# Nanobody changes against Arabidopsis CDSP32

The target was the thioredoxin domain of the chloroplastic thioredoxin-like protein CDSP32 from Arabidopsis thaliana.

Target sequence: HEEEGIEPDQLMGDVLYYGDNHSAVVQLHGRPDVEKLIDENRTGGKLIVLDVGLKHCGPCVKVYPTVLKLSRSMSETVVFARMNGDENDSCMEFLKDMNVIEVPTFLFIRDGEIRGRYVGSGKGELIGEILRYSGV

Starting nanobody (VHH), numbered sequentially: QVQLVESGGGLVQAGGSLRLSCAASRSDFTFSSMGWYRQAPGKQRELVADIYSGTRIRYADSVKGRFTIARDNAKNTAYLQMNSLKPEDTAVYYCNAFQFRGGPLQLWGQGTQVTVSS

Backbone model:
């Protein structure tokens, strides 16, 4: 159950445990955190990639090492963030309002607007979508 | 597999009351949230009320003070008490539930018609 590139204490079966080693991935704990992040990046041209998942989610765990690596390598142009939808009621409210019906779902936000989403855990597909939304 | 079964809709005169019920077809787990949305002809579906497994409850501004949502976790059932009904409450009311136990994260009922006559 251990994922390549993640310390063992960050994985508990199919549960993504968030320790101190999250690189530049911003941890979001409710709608106010999402709103703050969007406001902070409304200008400047950076893309926000918001990884929406759950605590118990095998595909979420499998794709997260890629998210960590990208957060380091793309930090000049992309802001990466993560939310566990089942963390609390505010997070669940966010998932419901965004009509997230599968996880992981990656929301692409630029200039204060949600530009699109990718539902899935494919590394290549995620990278392709990030590059697409970054270039425009 | 799991279905939401709605009941309690119908025709009522303005000022009247209705109580909607939404029960899961299985009772072997508790949903993280349950709630009601509504859609009137020509309008977008909107949240009416939802209730989470914690203490959080939300109401649309248009129904605050008139509608009350409650849930019975032992029966996996949500109730929407609708008082002081107005013609603008006329809509199809949809039950919604949030789950983490296989299948889609969100489940929707088939909808029940509520019609409020003046």
């Amino acid at each position: 159950h251990e994922e390549e590139g993640i310390e063992p204490d960050q994985l508990m079966g199919d549960v993504l445990y968030y320790g101190d080693n999250h690189s530049a991935v911003v941890q979001l704990h409710g709608r106010p955190d999402v709103e703050k992040l969007i406001d902070e990046n409304r200008t400047g041209g950076k893309l926000i990639v918001l990884d929406v998942g759950l605590k118990h989610c095998g595909p979420c765990v499998k794709v997260y090492p890629t998210v960590l690596k990208l957060s380091r390598s793309m930090s000049e142009t992309v802001v990466f963030a993560r939310m566990n939808g089942d963390e609390n009621d505010s997070c669940m409210e966010f998932l419901k309002d965004m009509n997230v019906i599968e996880v992981p779902t990656f929301l692409f936000i630029r200039d204060g607007e949600i530009r699109g989403r990718y539902v899935g855990s494919g590394k290549g597909e995620l990278i392709g979508e990030i590059l697409r939304y970054s270039g425009v | 597999q799991v279905q939401l079964v709605e009941s309690g809709g119908g025709l009522v005169q303005a000022g009247g009351s209705l109580r909607l019920s939404c029960a899961a077809s299985r009772s072997d787990f508790t949903f993280s949230s349950m709630g009601w949305y509504r859609q009137a002809p020509g309008k977008q579906r909107e949240l009416v009320a939802d209730i989470y497994s914690g203490t959080r409850i939300r109401y649309a501004d248009s129904v605050k003070g008139r509608f009350t949502i409650a849930r019975d976790n032992a029966k996996n059932t949500a109730y929407l008490q609708m008082n002081s009904l107005k013609p603008e409450d006329t809509a199809v009311y949809y039950c919604n539930a949030f789950q983490f136990r296989g299948g889609p994260l969100q489940l929707w009922g088939q909808g029940t018609q509520v019609t409020v006559s003046s």

All structures and effects on binding described here were computed, and none was measured in an experiment.

## Candidate 1: F98W

With F98W in CDR3, predicted binding was much stronger. Phe98 had rested against the target's helical Met92, Leu95 and Lys96. Tryptophan gave up Met92, kept the other two and reached target loop residues Val100 and Ile101, so the larger ring probably helped by spanning helix and loop. The binder also gained a Thr55 backbone hydrogen bond to target Asp89 and a Gln106 contact with target Ile101. This candidate became the current lead.

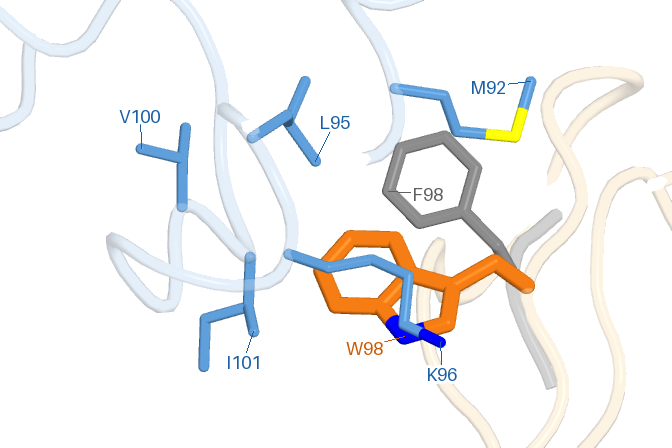
F98W is shown with the old side chain gray, the new one orange, and target Met92, Leu95, Lys96, Val100 and Ile101 blue. Here and below, any dashes link polar atoms that lie close in one sampled model; the text follows the consensus of the predictions, so the two can differ.

## Candidate 2: R101G

R101G left predicted affinity essentially unchanged. Neither arginine nor glycine at this CDR3 position made lasting contact with the target, which may explain why the charged side chain was dispensable. The current lead stayed.

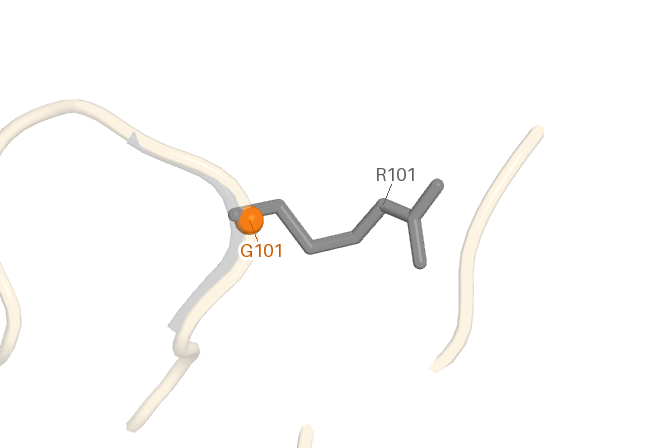
R101G is shown with no target residue near enough to draw.

## Candidate 3: P104G

Predicted affinity decreased with P104G in CDR3, and the change was dropped. Pro104 had no stable target contact, whereas glycine formed a backbone hydrogen bond to target Ile101. Binder Phe100 traded target Asp86 for Val100, Ile101 and Glu102, and binder Leu105 lost Ile101. Replacing rigid proline may have loosened the loop at a cost greater than the new bond repaid.

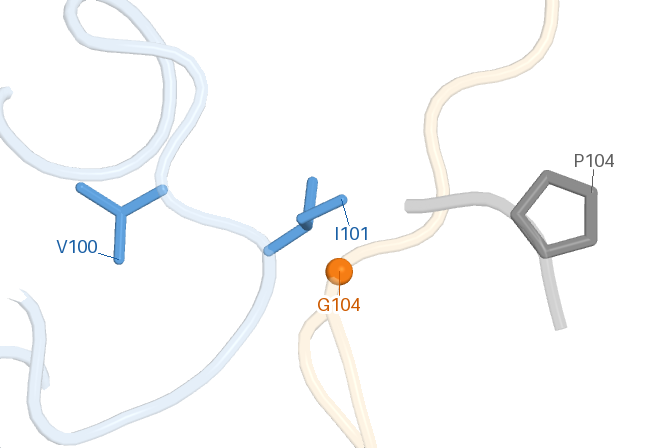
P104G is shown near target Val100 and Ile101, with the old binder laid onto the new pose.

## Candidate 4: Y52F + R56S + R101G

Together, these changes were expected to hurt binding and were not kept. In CDR2, Phe52 lacked tyrosine's contact with target Lys96, and Ser56 exchanged arginine's salt bridge to target Glu93 for another hydrogen bond to Asp89. Binder Gly101 stayed clear of the target. Binder Arg58 also lost its bridge to Glu93, possibly leaving that acid poorly compensated.

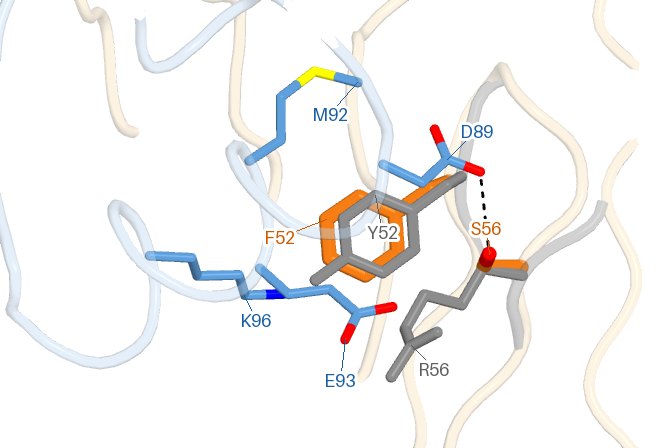
Y52F and R56S are shown with target Asp89, Met92, Glu93 and Lys96.

## Candidate 5: S32P + Y52P + G54V

Predicted binding was far weaker for this trio, so the current lead stood. Binder Tyr52 had covered target Asp89, Met92, Glu93 and Lys96, but proline reached only Asp89. Pro32 in CDR1 still met target Met92, and Val54 in CDR2 only grazed Asp89, as glycine had. Uncovering the helix was a plausible cause, though either proline could also have strained its loop.

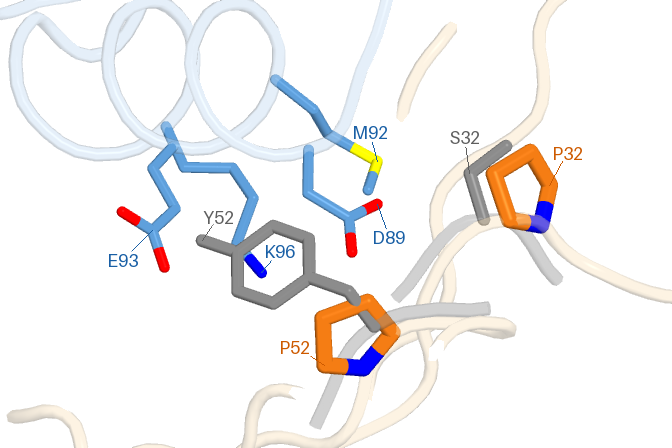
Y52P and S32P appear beside target Asp89, Met92, Glu93 and Lys96.

## Candidate 6: Y52F + G54T + F100Y

This combination decreased predicted affinity and was set aside. Phe100 in CDR3 had touched target Leu54, Asp86, Met92 and Leu95; tyrosine lost Leu95, as did binder Trp98. In CDR2, Phe52 lost target Lys96, Thr54 made no lasting contact, and Thr55 lost its bond to target Asp89. A hydroxyl at binder position 100 may suit that largely nonpolar patch poorly, although it was not tested alone.

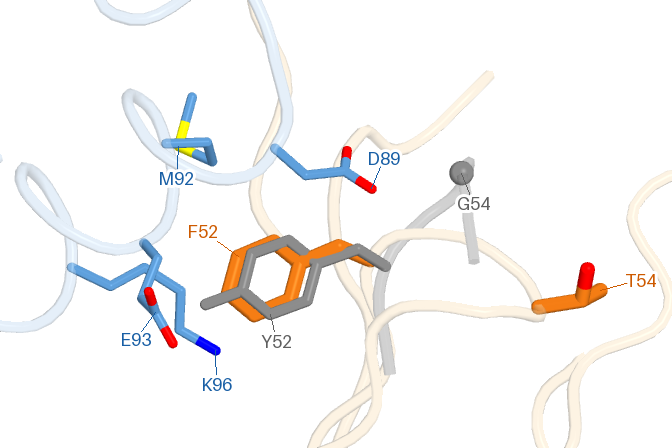
Y52F and G54T are drawn with target Asp89, Met92, Glu93 and Lys96.

## Candidate 7: S32G + G54R + F100M

Weaker predicted binding ruled out these changes. Binder Met100 kept target Asp86 and Met92 but missed Leu54 and Leu95, suggesting that a flexible chain filled the patch less well than a ring. Binder Gly32 only brushed Met92, Arg54 found no steady partner, and Thr55 again lost its bond to target Asp89.

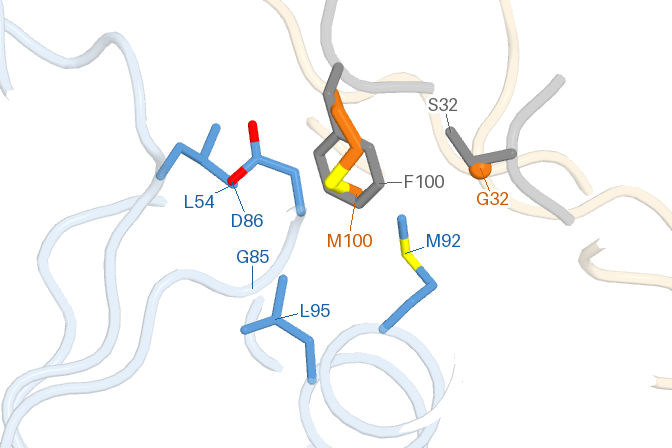
F100M and S32G are shown with target Leu54, Gly85, Asp86, Met92 and Leu95.

## Candidate 8: Y52F

Alone, Y52F made little difference to predicted binding and was not adopted. The ring still lay against target Asp89, Met92 and Glu93, losing only Lys96. The hydroxyl therefore seemed unimportant, pointing to the accompanying changes, or their combination with this one, in candidates 4 and 6.

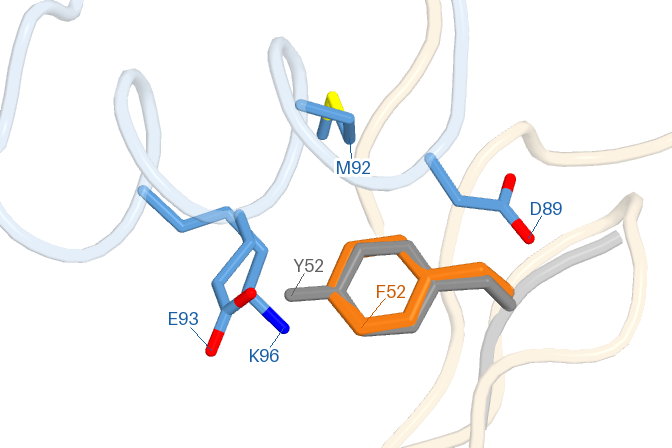
Y52F appears beside target Asp89, Met92, Glu93 and Lys96.

## Candidate 9: L105M

Predicted affinity held about level with L105M in CDR3, and the current lead remained. Methionine lost leucine's contact with target Ile101. Binder Tyr37 and Pro104 gained contacts while Ser32, Ser33 and Tyr52 lost some, and these shifts may have cancelled out.

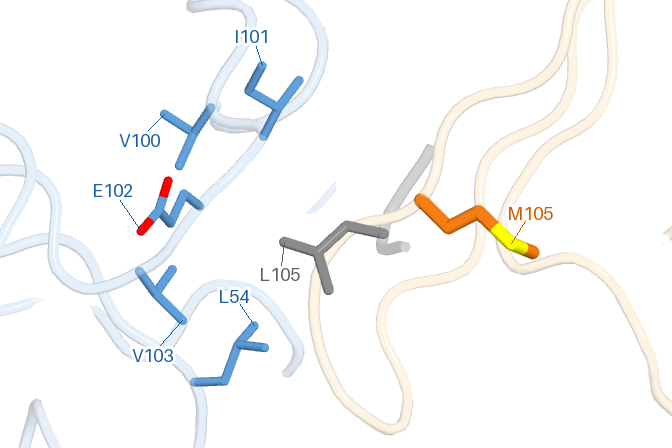
L105M is drawn with target Leu54, Val100, Ile101, Glu102 and Val103.

## Candidate 10: D50Y + Y52F + L105V

These changes were expected to hurt badly and were discarded. The binder could not be placed reliably, so no new contacts could explain the result. Asp50 in CDR2 had formed a salt bridge with target Lys96, which bulky, neutral tyrosine cannot make. That was a reasonable suspect, but shortening binder Leu105, which had touched target Ile101, may also have mattered.

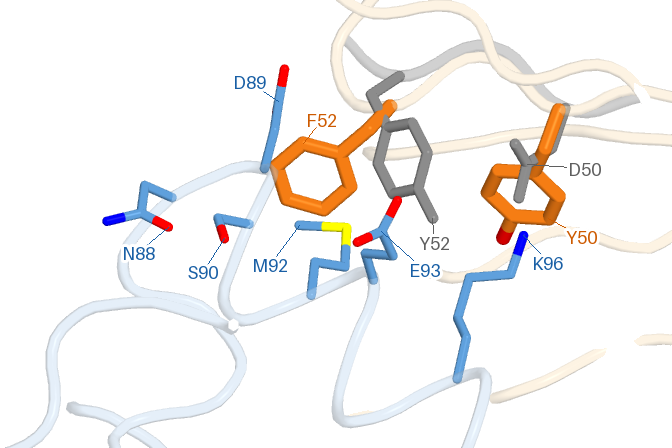
Y52F and D50Y are laid onto the earlier design's pose, near target Asp89, Met92, Glu93 and Lys96.

## Candidate 11: Y52F + R56S + Q106N

Predicted affinity decreased sharply with this set, leaving the current lead in place. Binder Phe52 again lacked target Lys96. Binder Ser56 hydrogen-bonded to target Glu93, but both arginine salt bridges to that acid were gone. In CDR3, the shorter Asn106 no longer reached target Ile101, and Trp98 lost target Val100 and Ile101. Loosening the hold on helix and loop together may explain the large drop.

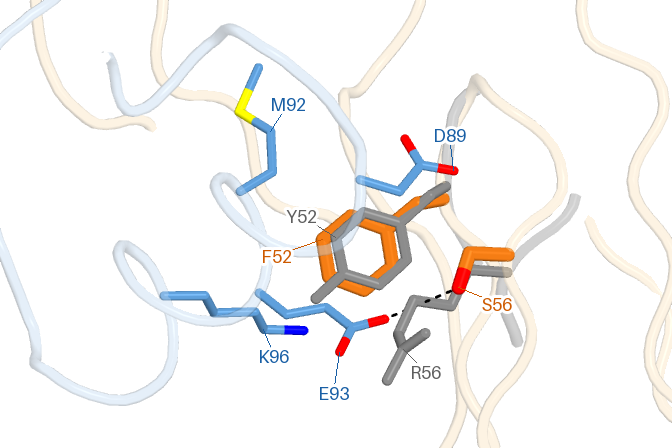
Y52F and R56S appear with target Asp89, Met92, Glu93 and Lys96.

## Candidate 12: S32K + Y52L + R56S

Predicted binding was stronger with these three changes, and all entered the current lead. Binder Lys32 touched target Met92 as serine had. Binder Leu52 kept target Asp89 and Lys96 but released Met92 and Glu93, while Ser56 again swapped the Glu93 salt bridge for a hydrogen bond to Asp89. Lysine may have restored positive charge near this acidic helix, but the contacts did not clearly explain the gain.

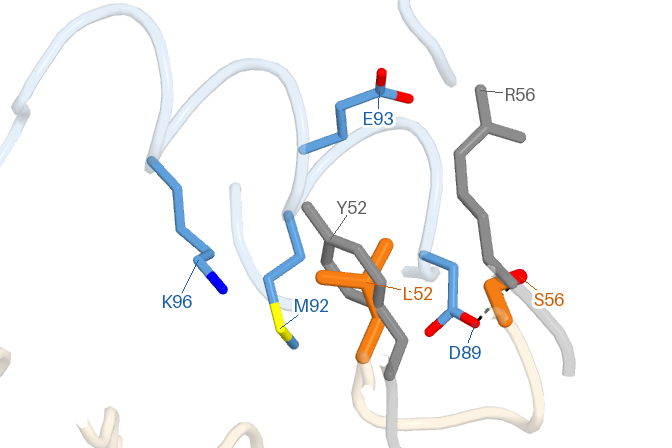
Y52L and R56S are shown with target Asp89, Met92, Glu93 and Lys96.

## Candidate 13: L52F + F100L + Q106D

This candidate had much weaker predicted binding and was rejected. Binder Phe52 traded target Lys96 for Met92 and Glu93, but binder Leu100 lost Met92, Asp106 lost target Ile101, and Ser56 shifted from target Asp89 to Glu93. Reduced CDR3 packing and added negative charge near an acidic surface could both have contributed.

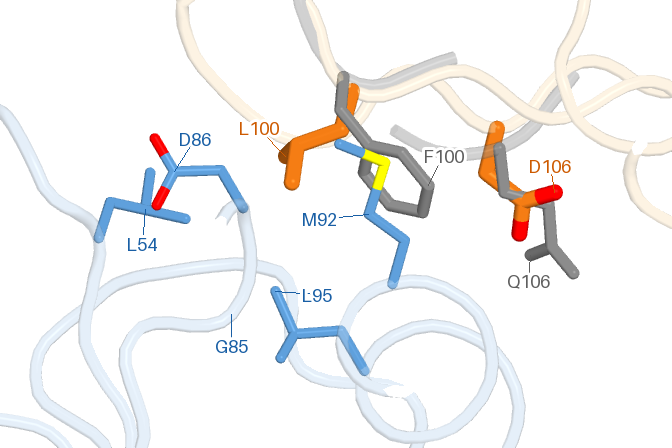
F100L and Q106D are shown with target Leu54, Asp86, Met92 and Leu95, the old binder laid onto the new pose.

## Candidate 14: S33W + D50H + R58K

A large decrease in predicted affinity followed these changes, and none was kept. Binder Ser33 and Asp50 had held target Lys96 through a hydrogen bond and a salt bridge. Trp33 instead pressed against target Met92, Glu93 and Lys96, and His50 offered only a hydrogen bond. Lys58 in CDR2 lost arginine's bridges to target Glu93 and Asp97. Extra packing and a new bridge from binder Lys32 to target Asp89 apparently could not replace this polar network.

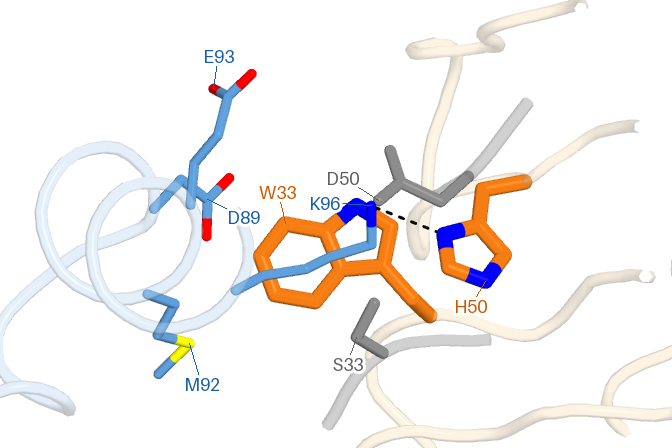
S33W and D50H are drawn with target Asp89, Met92, Glu93 and Lys96.

## Candidate 15: F100L

By itself, F100L was expected to hurt, so the current lead kept Phe100. Leucine retained target Leu54, Asp86 and Met92 but lost Leu95. This isolated change suggested that being hydrophobic was not enough, and that the patch favored the ring's reach.

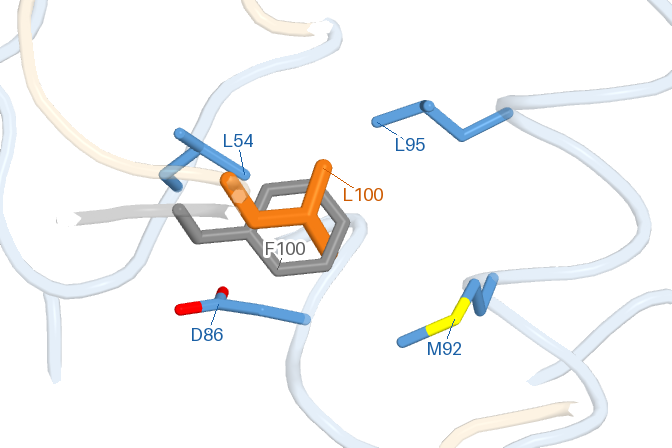
F100L appears among target Leu54, Asp86, Met92 and Leu95.

## Candidate 16: S53R + S56E + Q106N

Predicted binding became far weaker with this combination, which was dropped. No trustworthy arrangement of the complex emerged, so any explanation was tentative. In CDR2, Ser53 and Ser56 had both hydrogen-bonded to target Asp89. Arginine may have crowded that site and glutamate repelled the acid, while binder Asn106 may again have fallen short of target Ile101.

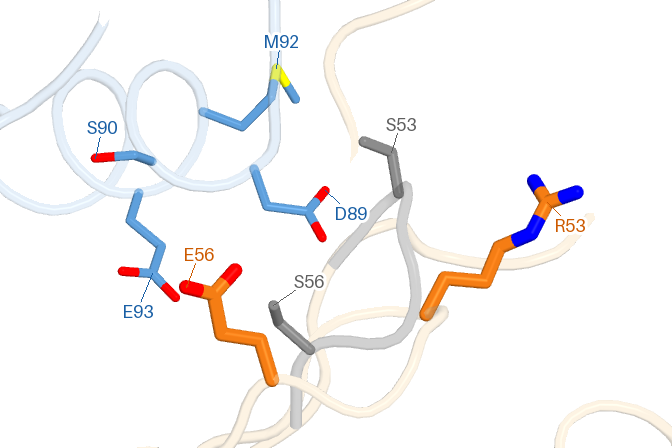
S56E and S53R are shown with target Asp89, Ser90, Met92 and Glu93.

## Candidate 17: L52F + R101G + L105F

Predicted affinity increased with these changes, making this the current lead. Binder Leu105 had touched target Leu54 and Ile101; phenylalanine kept both and added Glu102 and Val103. Binder Phe52 exchanged target Lys96 for Met92 and Glu93, and Gly101 stayed out of contact. Framework Tyr37 gained target Lys96, while binder Gln106 lost Ile101. Broader aromatic coverage plausibly helped, though no single change could be credited.

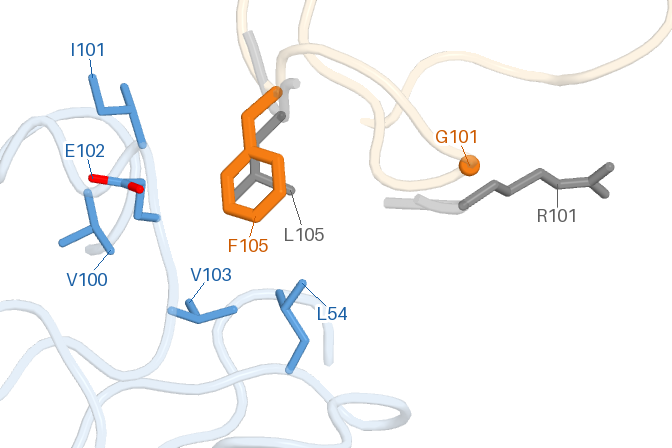
L105F and R101G are drawn with target Leu54, Val100, Ile101, Glu102 and Val103.

## Candidate 18: K32N + F100L + G102V

This set was expected to hurt greatly and was not retained. Binder Leu100 held target Leu54 and Leu95 but lost Asp86 and Met92. Binder Asn32 still touched Met92, Val102 made no more contact than glycine had, and Arg58 lost its bridge to target Glu93. Losing the ring probably contributed, perhaps compounded by the lost charge or a more constrained CDR3.

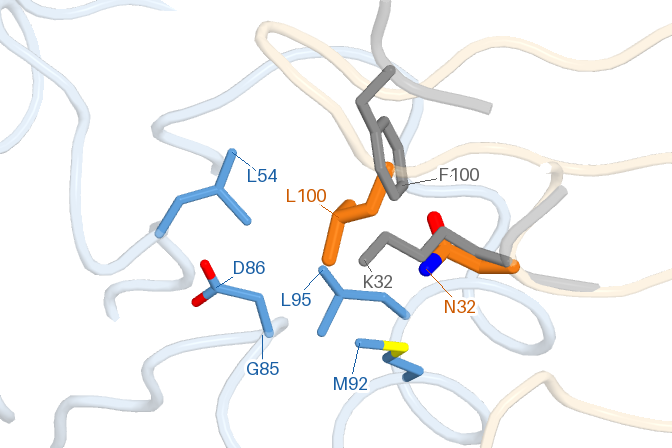
F100L and K32N appear with target Leu54, Asp86, Met92 and Leu95, the old binder laid onto the new pose.

## The final design

Candidate 17 was the best overall, with much stronger predicted binding than the start and a confidently modelled interface. It carried S32K + Y52F + R56S + F98W + R101G + L105F.

Final sequence: QVQLVESGGGLVQAGGSLRLSCAASRSDFTFKSMGWYRQAPGKQRELVADIFSGTSIRYADSVKGRFTIARDNAKNTAYLQMNSLKPEDTAVYYCNAWQFGGGPFQLWGQGTQVTVSS

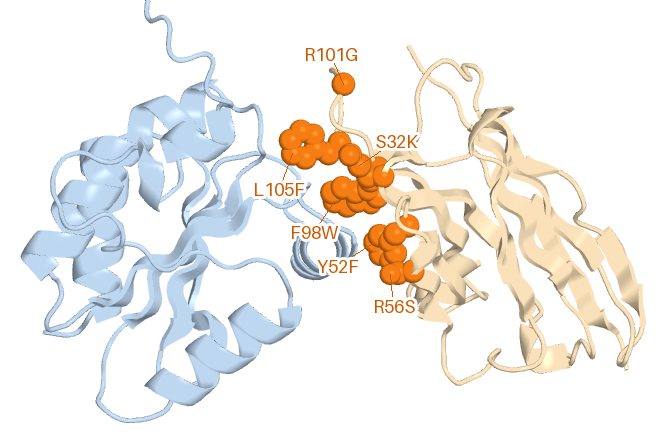
The final complex is shown with the target pale blue, the binder pale orange, and side chains that differ from the start as orange spheres.

## What this target wants from a binder

The predictions favored aromatic CDR3 side chains over the target's nonpolar Leu54, Met92, Leu95, Val100 and Ile101. Single changes supported binder Trp98 and Phe100, whereas Phe105 was supported only in combination.

Along the target's charged helix, the favored designs kept complementary partners: binder Ser33 and Asp50 for Lys96, binder Arg58 for Glu93 and Asp97, and the CDR2 backbone with a small Ser56 for Asp89. Serine at 56 depended on its context, appearing in both gains and losses. Binder position 52 accepted tyrosine, phenylalanine or leucine, and position 101 needed no side chain.

The predictions argued against replacing binder Phe100 or exchanging Pro104 for glycine. On evidence from combined changes only, they also disfavored removing Asp50, placing proline at 52, and putting bulky or acidic side chains in the CDR2 turn beside target Asp89.